# Shaping a minibinder against a ribosomal-protein-serine acetyltransferase

The target is a ribosomal-protein-serine acetyltransferase from Bacillaceae. Its binding site is made mostly of helices and loops, which a 94-residue minibinder meets with three strands and nearby loops.

Target sequence: MFSLTVDKDIELQLFQLHHAEELYWLVETNRPYLREWLPWVDSISSPADYHSIIPLWQKQFNDYNGFNAGIRYRGRLVGSIGLHQIDWRNSQTSIGYYLSNGSQGKGIMTRTVKAILDYIFFEVGLNRVEIRCGTGNAKSRAIPERLGFKKEGVIRDGENLYGRFHDLIVYGMLFKEWSLKP

Starting binder: MSSKERVRQAIADFAAEARERGFETDTLEYVSGDGSLAVFQLLVFAPRRPGDPDPDSRLPLHPTVLRKDSDDPAVVEAAIARKAAELRRFLAER

Backbone model:
């Protein structure tokens, strides 16, 4: 099983089938909070949906095409982070993430994204990592801004959320920039 | 030969070994902004056949990454040997 230690409090684990109920509960108990920016939560109605999805994520990982991992804070599943796909020809990937509402304000996601960038740049060997955030999603945007990503532009009407189009801001980080970190 | 040059040569040798078995390869090298770290990548792909679609979205069968993060030749050679063993296991399965 793939896992990545972030620090003494935070561990990332590739989702396995036995996590399906736990992951469903995370989503269900945080659904009103998560659905503001994550419309896919509306398509998750029972643990059975994750029994179908998790094997696809495991195949994605085994095919060197990204992955989805759970974020454990002091043993409790509090969120998820993942690589959407890997563009090997252009040596790049993009990441997405979320935390439970109750886990905000503890620096968990910043530390997690930092560890994932180390993994991407130094263990996977990619040149570029991208994060796209809705321009109004202040919590999501705070992460790349805090970590020194470059704001590269705005994709107008880049996402349809519940019948309304929203702009996406694009953040990029390059290997040579990340390798200079203190 | 510097440690960086040694790692670069090892990656080239790995690529040649995979190509001898009929695989396609691609190699990449990244150097940190201050030059203190280098990352060398080898990607091994399935052989292309006439009429195959554009490879832009191909996934590798075996990615290899070596880092040059030590000037100690023994450390460098141990890392190379470990990655060579991984590649050879992959090639033996094919």
């Amino acid at each position: 099983m793939f896992s990545l230690t972030v620090d003494k409090d935070i561990e990332l684990q590739l989702f396995q089938l036995h996590h399906a109920e736990e992951l469903y509960w995370l989503v269900e108990t945080n659904r009103p909070y998560l659905r503001e920016w994550l419309p896919w939560v509306d398509s998750i109605s029972s643990p059975a949906d994750y029994h179908s999805i998790i094997p696809l994520w495991q195949k994605q990982f085994n095919d060197y095409n990204g992955f989805n991992a759970g974020i454990r804070y002091r043993g409790r599943l509090v969120g998820s982070i993942g690589l959407h796909q890997i563009d090997w020809r252009n040596s790049q990937t993009s990441i997405g993430y979320y935390l439970s509402n109750g886990s905000q304000g503890k620096g968990i996601m910043t530390r997690t994204v930092k560890a994932i960038l180390d993994y991407i740049f130094f263990e996977v060997g990619l040149n570029r990592v991208e994060i796209r955030c809705g321009t109004g999603n202040a919590k999501s945007r705070a992460i790349p801004e805090r970590l020194g990503f470059k704001k590269e532009g705005v994709i107008r009407d880049g996402e349809n959320l519940y019948g309304r189009f929203h702009d996406l801001i694009v953040y990029g980080m390059l290997f040579k920039e990340w390798s200079l970190k203190p | 030969m510097s440690s960086k040059e040694r790692v670069r040569q090892a990656i080239a040798d790995f690529a040649a070994e995979a190509r001898e078995r009929g695989f396609e390869t691609d190699t990449l090298e990244y150097v940190s902004g201050d030059g203190s770290l280098a990352v060398f990548q080898l990607l091994v792909f399935a052989p292309r056949r006439p009429g195959d679609p554009d490879p832009d979205s191909r996934l590798p069968l075996h990615p290899t990454v070596l880092r040059k993060d030590s000037d100690d030749p023994a450390v460098v050679e141990a890392a190379i040997a470990r990655k060579a063993a991984e590649l050879r296991r992959f090639l033996a399965e094919r």

The target offers aromatic side chains at W88, F122 and F175, charges at R89 and E123, and accessible backbone at V124 and G125. All structures and binding effects here are model predictions, and experiments might show something different. Each variant is built on, and compared with, the working design, meaning the best one so far.

## The strands facing the target's G125 loop

Y30L replaces a first-strand tyrosine that hydrogen-bonds to target S91 and the G125 backbone while resting against G125, L126, N127 and F175. The substitution is predicted to stabilize the complex greatly and enters the working design. Leucine gives up both hydrogen bonds but still meets L126, N127 and F175. Elsewhere, binder D34 reaches target L180, and binder P63 leaves target W88. A smaller hydrophobic side chain may let the strand settle more comfortably.

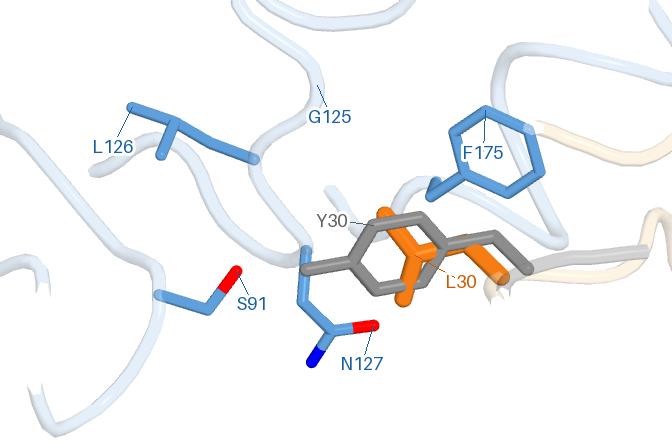
Y30L among target S91, G125, L126, N127 and F175, with the old side chain gray, the new one orange and target residues blue. In every panel, a dashed line is a polar contact in that particular model; only those that persist from model to model count as bonds in the text.

On the third strand, V65K changes a valine that lies against target E123. This variant is a far poorer predicted binder, so valine stays. Lysine forms a salt bridge and a backbone hydrogen bond with E123 and contacts target F122, gains that do not explain the result. Possibly they cannot repay the cost of partly burying a charge and losing a good strand former.

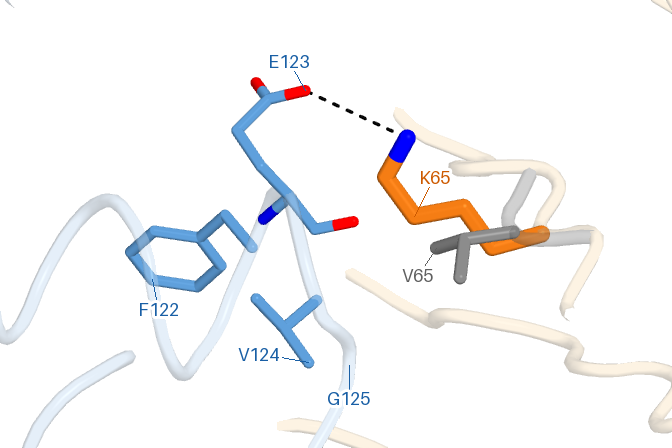
V65K beside target F122, E123, V124 and G125.

G33P+Q41R alters a loop glycine that grazes target K176, S179 and L180, and a second-strand glutamine that touches target W88 and hydrogen-bonds to the V124 and G125 backbone. The predicted effect is positive, and both are carried forward. Proline rests on K176 and L180, perhaps also stiffening its loop. Arginine lies along W88 and G125, keeps the G125 hydrogen bond and trades the one to V124 for one to target S91. Either substitution could account for the gain.

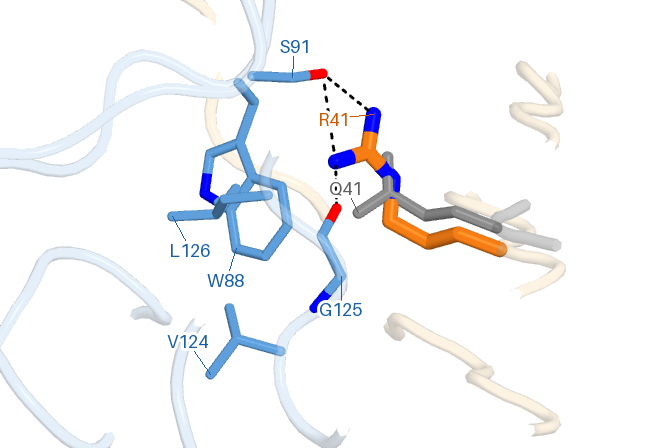
Q41R with target W88, S91, V124, G125 and L126.

## Around target W88, R89 and the C-terminal helix

In D34M+L43I, the original loop aspartate contacts target L180, and the second-strand leucine contacts target W88. The pair is predicted to destabilize the complex and is set aside. Methionine finds no lasting partner, while isoleucine still meets W88. The lost L180 contact or isoleucine's different branching could be responsible.

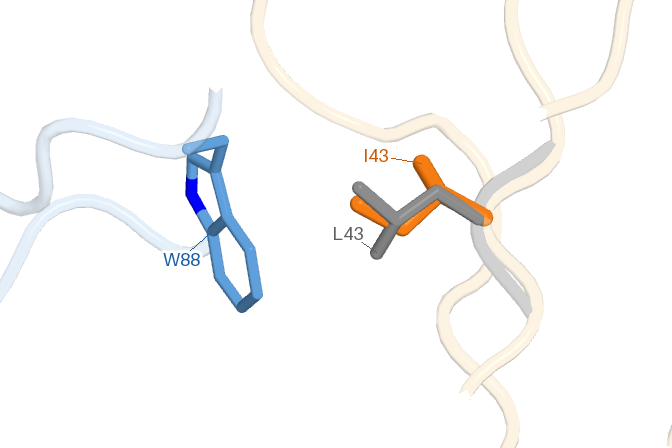
L43I next to target W88.

D56S removes the charge from a binder loop residue that leans on target R89 and forms a salt bridge with it. Predicted binding is essentially unchanged, and the working design keeps aspartate. Serine touches R89 without the bridge, suggesting that this charge pair adds little.

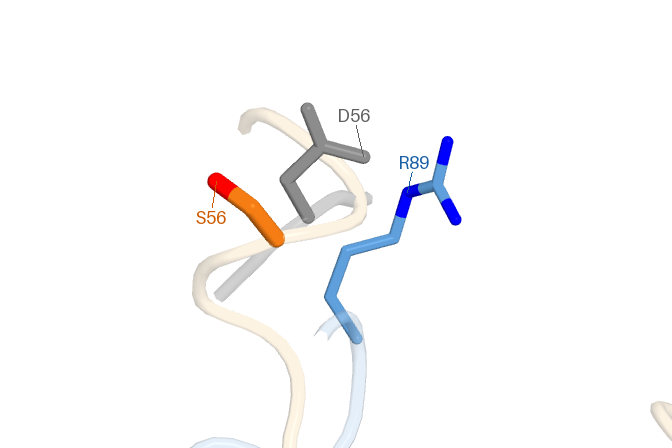
D56S next to target R89.

## The face against target F122 and F175

V31D+L37V changes a first-strand valine at the fringe of target F175 and a loop leucine touching target F122 and S179. The result is a better predicted binder and becomes the working design. Binder D31 remains marginal to F175, while V37 keeps F122 and lets go of S179. These contacts offer no clear explanation, and neither substitution can be credited alone.

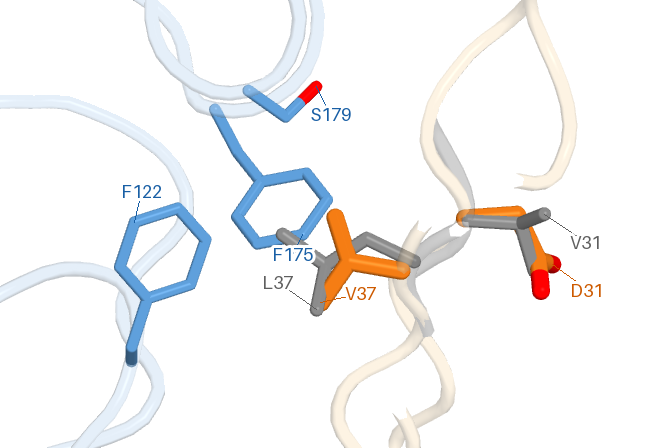
L37V and V31D with target F122, F175 and S179.

V39L+R58I involves a second-strand valine seated against target F122 and F175, and a loop arginine that only brushes target W88. The predicted effect is negative, so neither is kept. Leucine adds contact with target G125, and isoleucine has no stable partner. Meanwhile binder L30 loses target L126 and binder V65 loses target V124, hinting that extra bulk at position 39 displaces its neighbors.

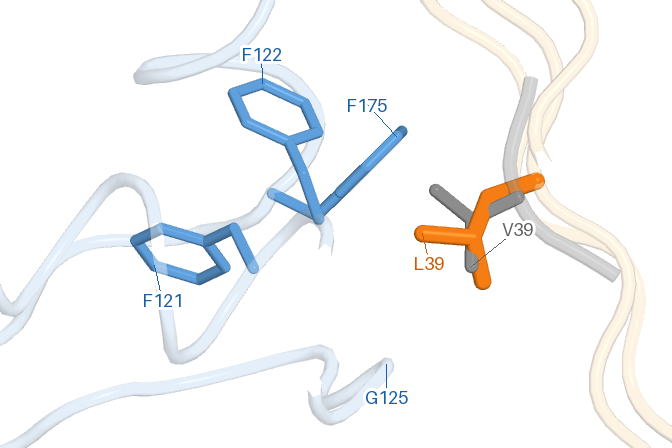
V39L among target F121, F122, G125 and F175.

R41K+R67D replaces two binder arginines: R41, which engages target W88, S91 and G125, and third-strand R67, which lies on target F122. Together the substitutions are predicted to destabilize the complex strongly, and both arginines stay. Lysine reproduces the contacts of R41, whereas aspartate scarcely reaches F122. That casts suspicion on R67D, which also brings a negative charge near target E123, although lysine may share the blame.

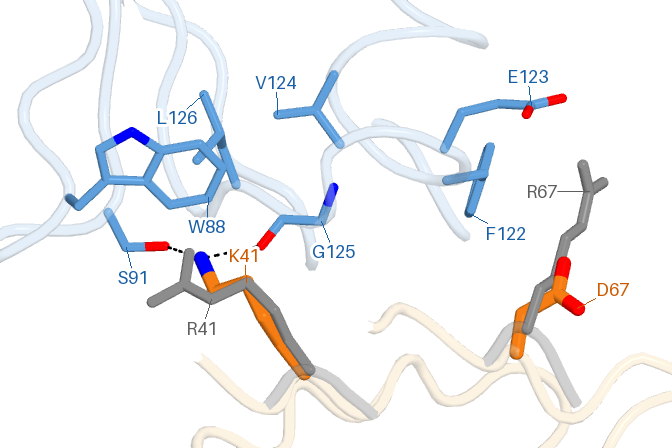
R41K and R67D with target W88, S91, F122, E123 and G125.

D31E+S32T modifies adjacent binder residues that both skim target F175, with S32 also close to target S179. This is a poorer predicted binder and is dropped. Glutamate remains peripheral and threonine settles against S179, but binder D34 loses target L180 and binder V65 loses target V124. The local gain may come at the expense of the wider fit.

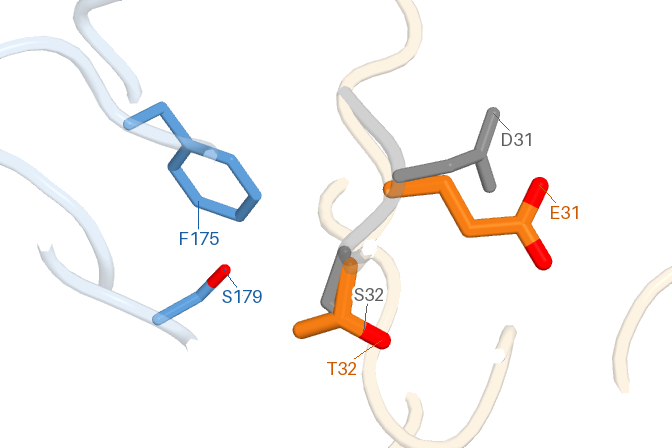
S32T and D31E near target F175 and S179.

V39L+L59Q again replaces the valine against target F122 and F175, now along with a loop leucine that touches target N65. The combination is predicted to destabilize the complex, leaving the working design as it is. Glutamine keeps N65 and adds a hydrogen bond to target W88. Binder L39 again reaches target G125, while binder L30 loses target L126 and binder V65 loses target E123 and V124. The recurring pattern suggests crowding at position 39, though neither variant isolates V39L.

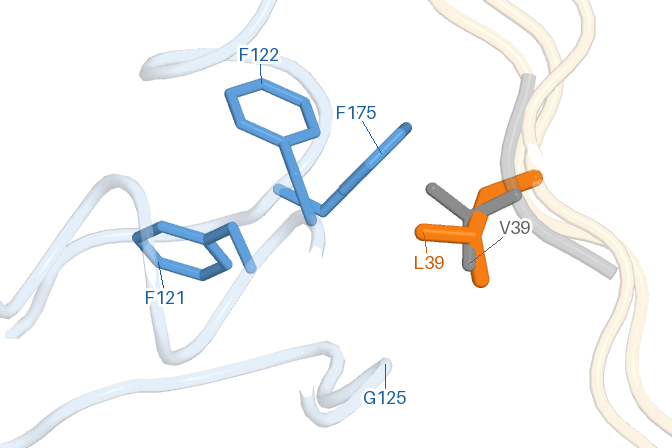
V39L with target F121, F122, G125 and F175.

## The target's W88 and G125 loops

D56A trims the binder aspartate that is salt-bridged to target R89. The predicted effect is neutral, and aspartate is retained. Like serine, alanine preserves contact without the charge pair, whose benefit may be offset by competition from water.

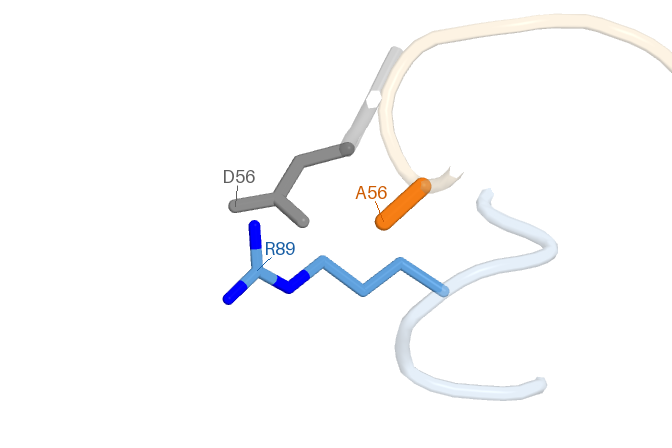
D56A beside target R89.

L30S+R41Q exchanges the leucine against target L126, N127 and F175, and the arginine against target W88, S91 and G125. A poorer predicted binder results, and it is not adopted. Serine retains only F175. Glutamine recovers its backbone hydrogen bond to target V124 and keeps the one to G125, but lacks the S91 bond. Lost hydrophobic coverage and shorter reach may both contribute.

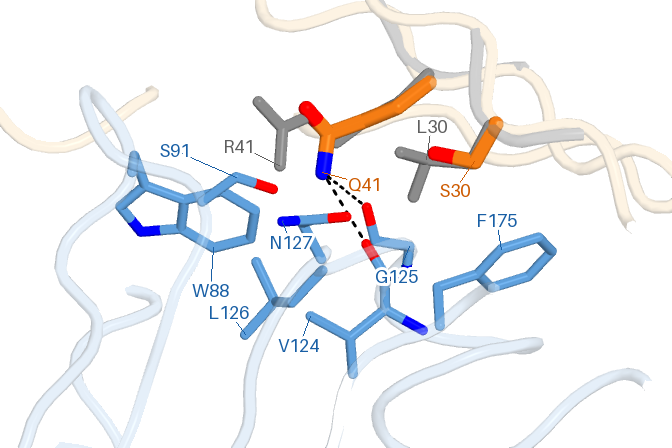
R41Q and L30S with target W88, S91, V124, G125, L126, N127 and F175.

## The rim and the center

L61K places a charge on the third strand, where leucine has only glancing contact with target Y64. Predicted stability is about the same, so leucine stays. Lysine is similarly distant from Y64, which probably leaves the target indifferent to the swap.

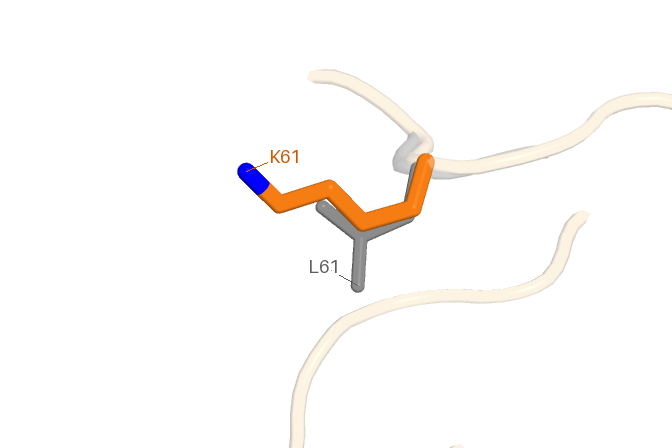
L61K, with no target residue close enough to be drawn.

S36R lengthens a loop serine at the edge of target S179. This variant is neither a better nor a poorer predicted binder and is not carried forward. Arginine merely brushes target S179, L180 and K181, and likely remains mostly in solvent.

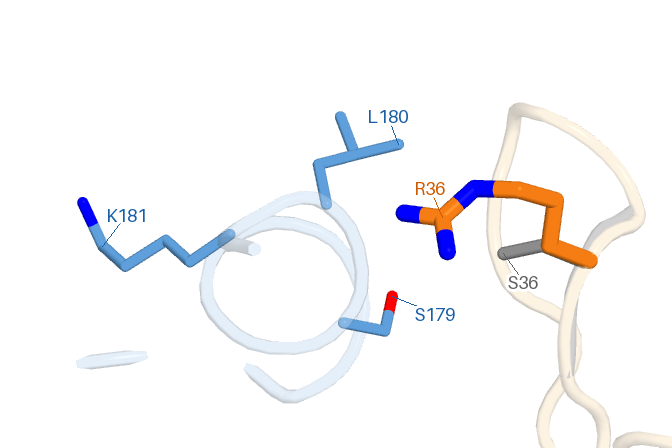
S36R near target S179, L180 and K181.

R41M replaces the arginine that lies against target W88 and G125 and hydrogen-bonds to S91 and the G125 backbone. Its predicted effect is negative, and arginine remains. Methionine still touches W88 and G125 but makes neither hydrogen bond, and binder L30 loses target L126. This single substitution suggests that arginine's polar tip matters in addition to its long chain.

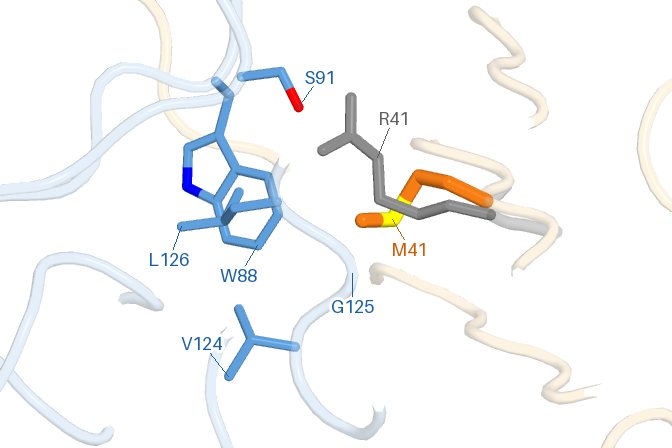
R41M among target W88, S91, V124, G125 and L126.

## What this target wants from a binder

The best design carries Y30L+V31D+G33P+L37V+Q41R. It is a far better predicted binder than the start, with a confidently modelled interface.

Final binder: MSSKERVRQAIADFAAEARERGFETDTLELDSPDGSVAVFRLLVFAPRRPGDPDPDSRLPLHPTVLRKDSDDPAVVEAAIARKAAELRRFLAER

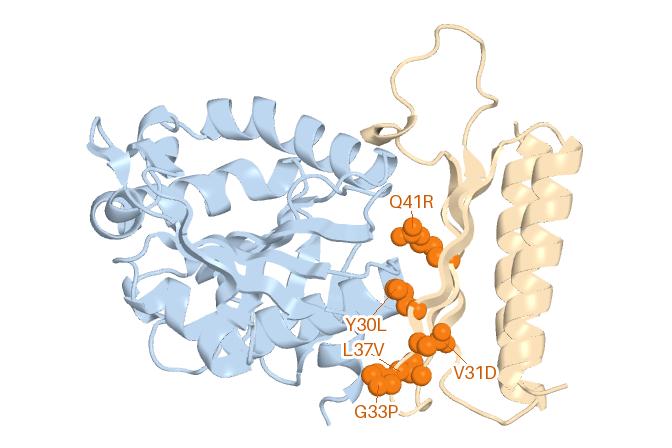
The final complex, with the target pale blue, the binder pale orange and side chains that differ from the start as orange spheres.

The predictions most clearly favor a medium-sized hydrophobic residue, leucine, at binder position 30 against target L126, N127 and F175, and arginine at 41 to reach target S91 and the G125 backbone. Around these, they favor compact valines at 39 and 65 and a long arginine at 67, covering the target's F122 to V124 stretch and F175. Binder P33, V37 and D31 belong to the preferred design, though each is supported only as part of a pair. Binder L43 and P60 cover target W88, while binder positions 36, 56 and 61 tolerate the substitutions tried.

The predictions argue against tyrosine at binder position 30, methionine at 41 and lysine at 65. Less directly, they disfavor serine at 30, extra bulk at 39 and an acid at 67. Overall, they appear to reward side chains that fit together across the strands more than added hydrogen bonds or salt bridges as such.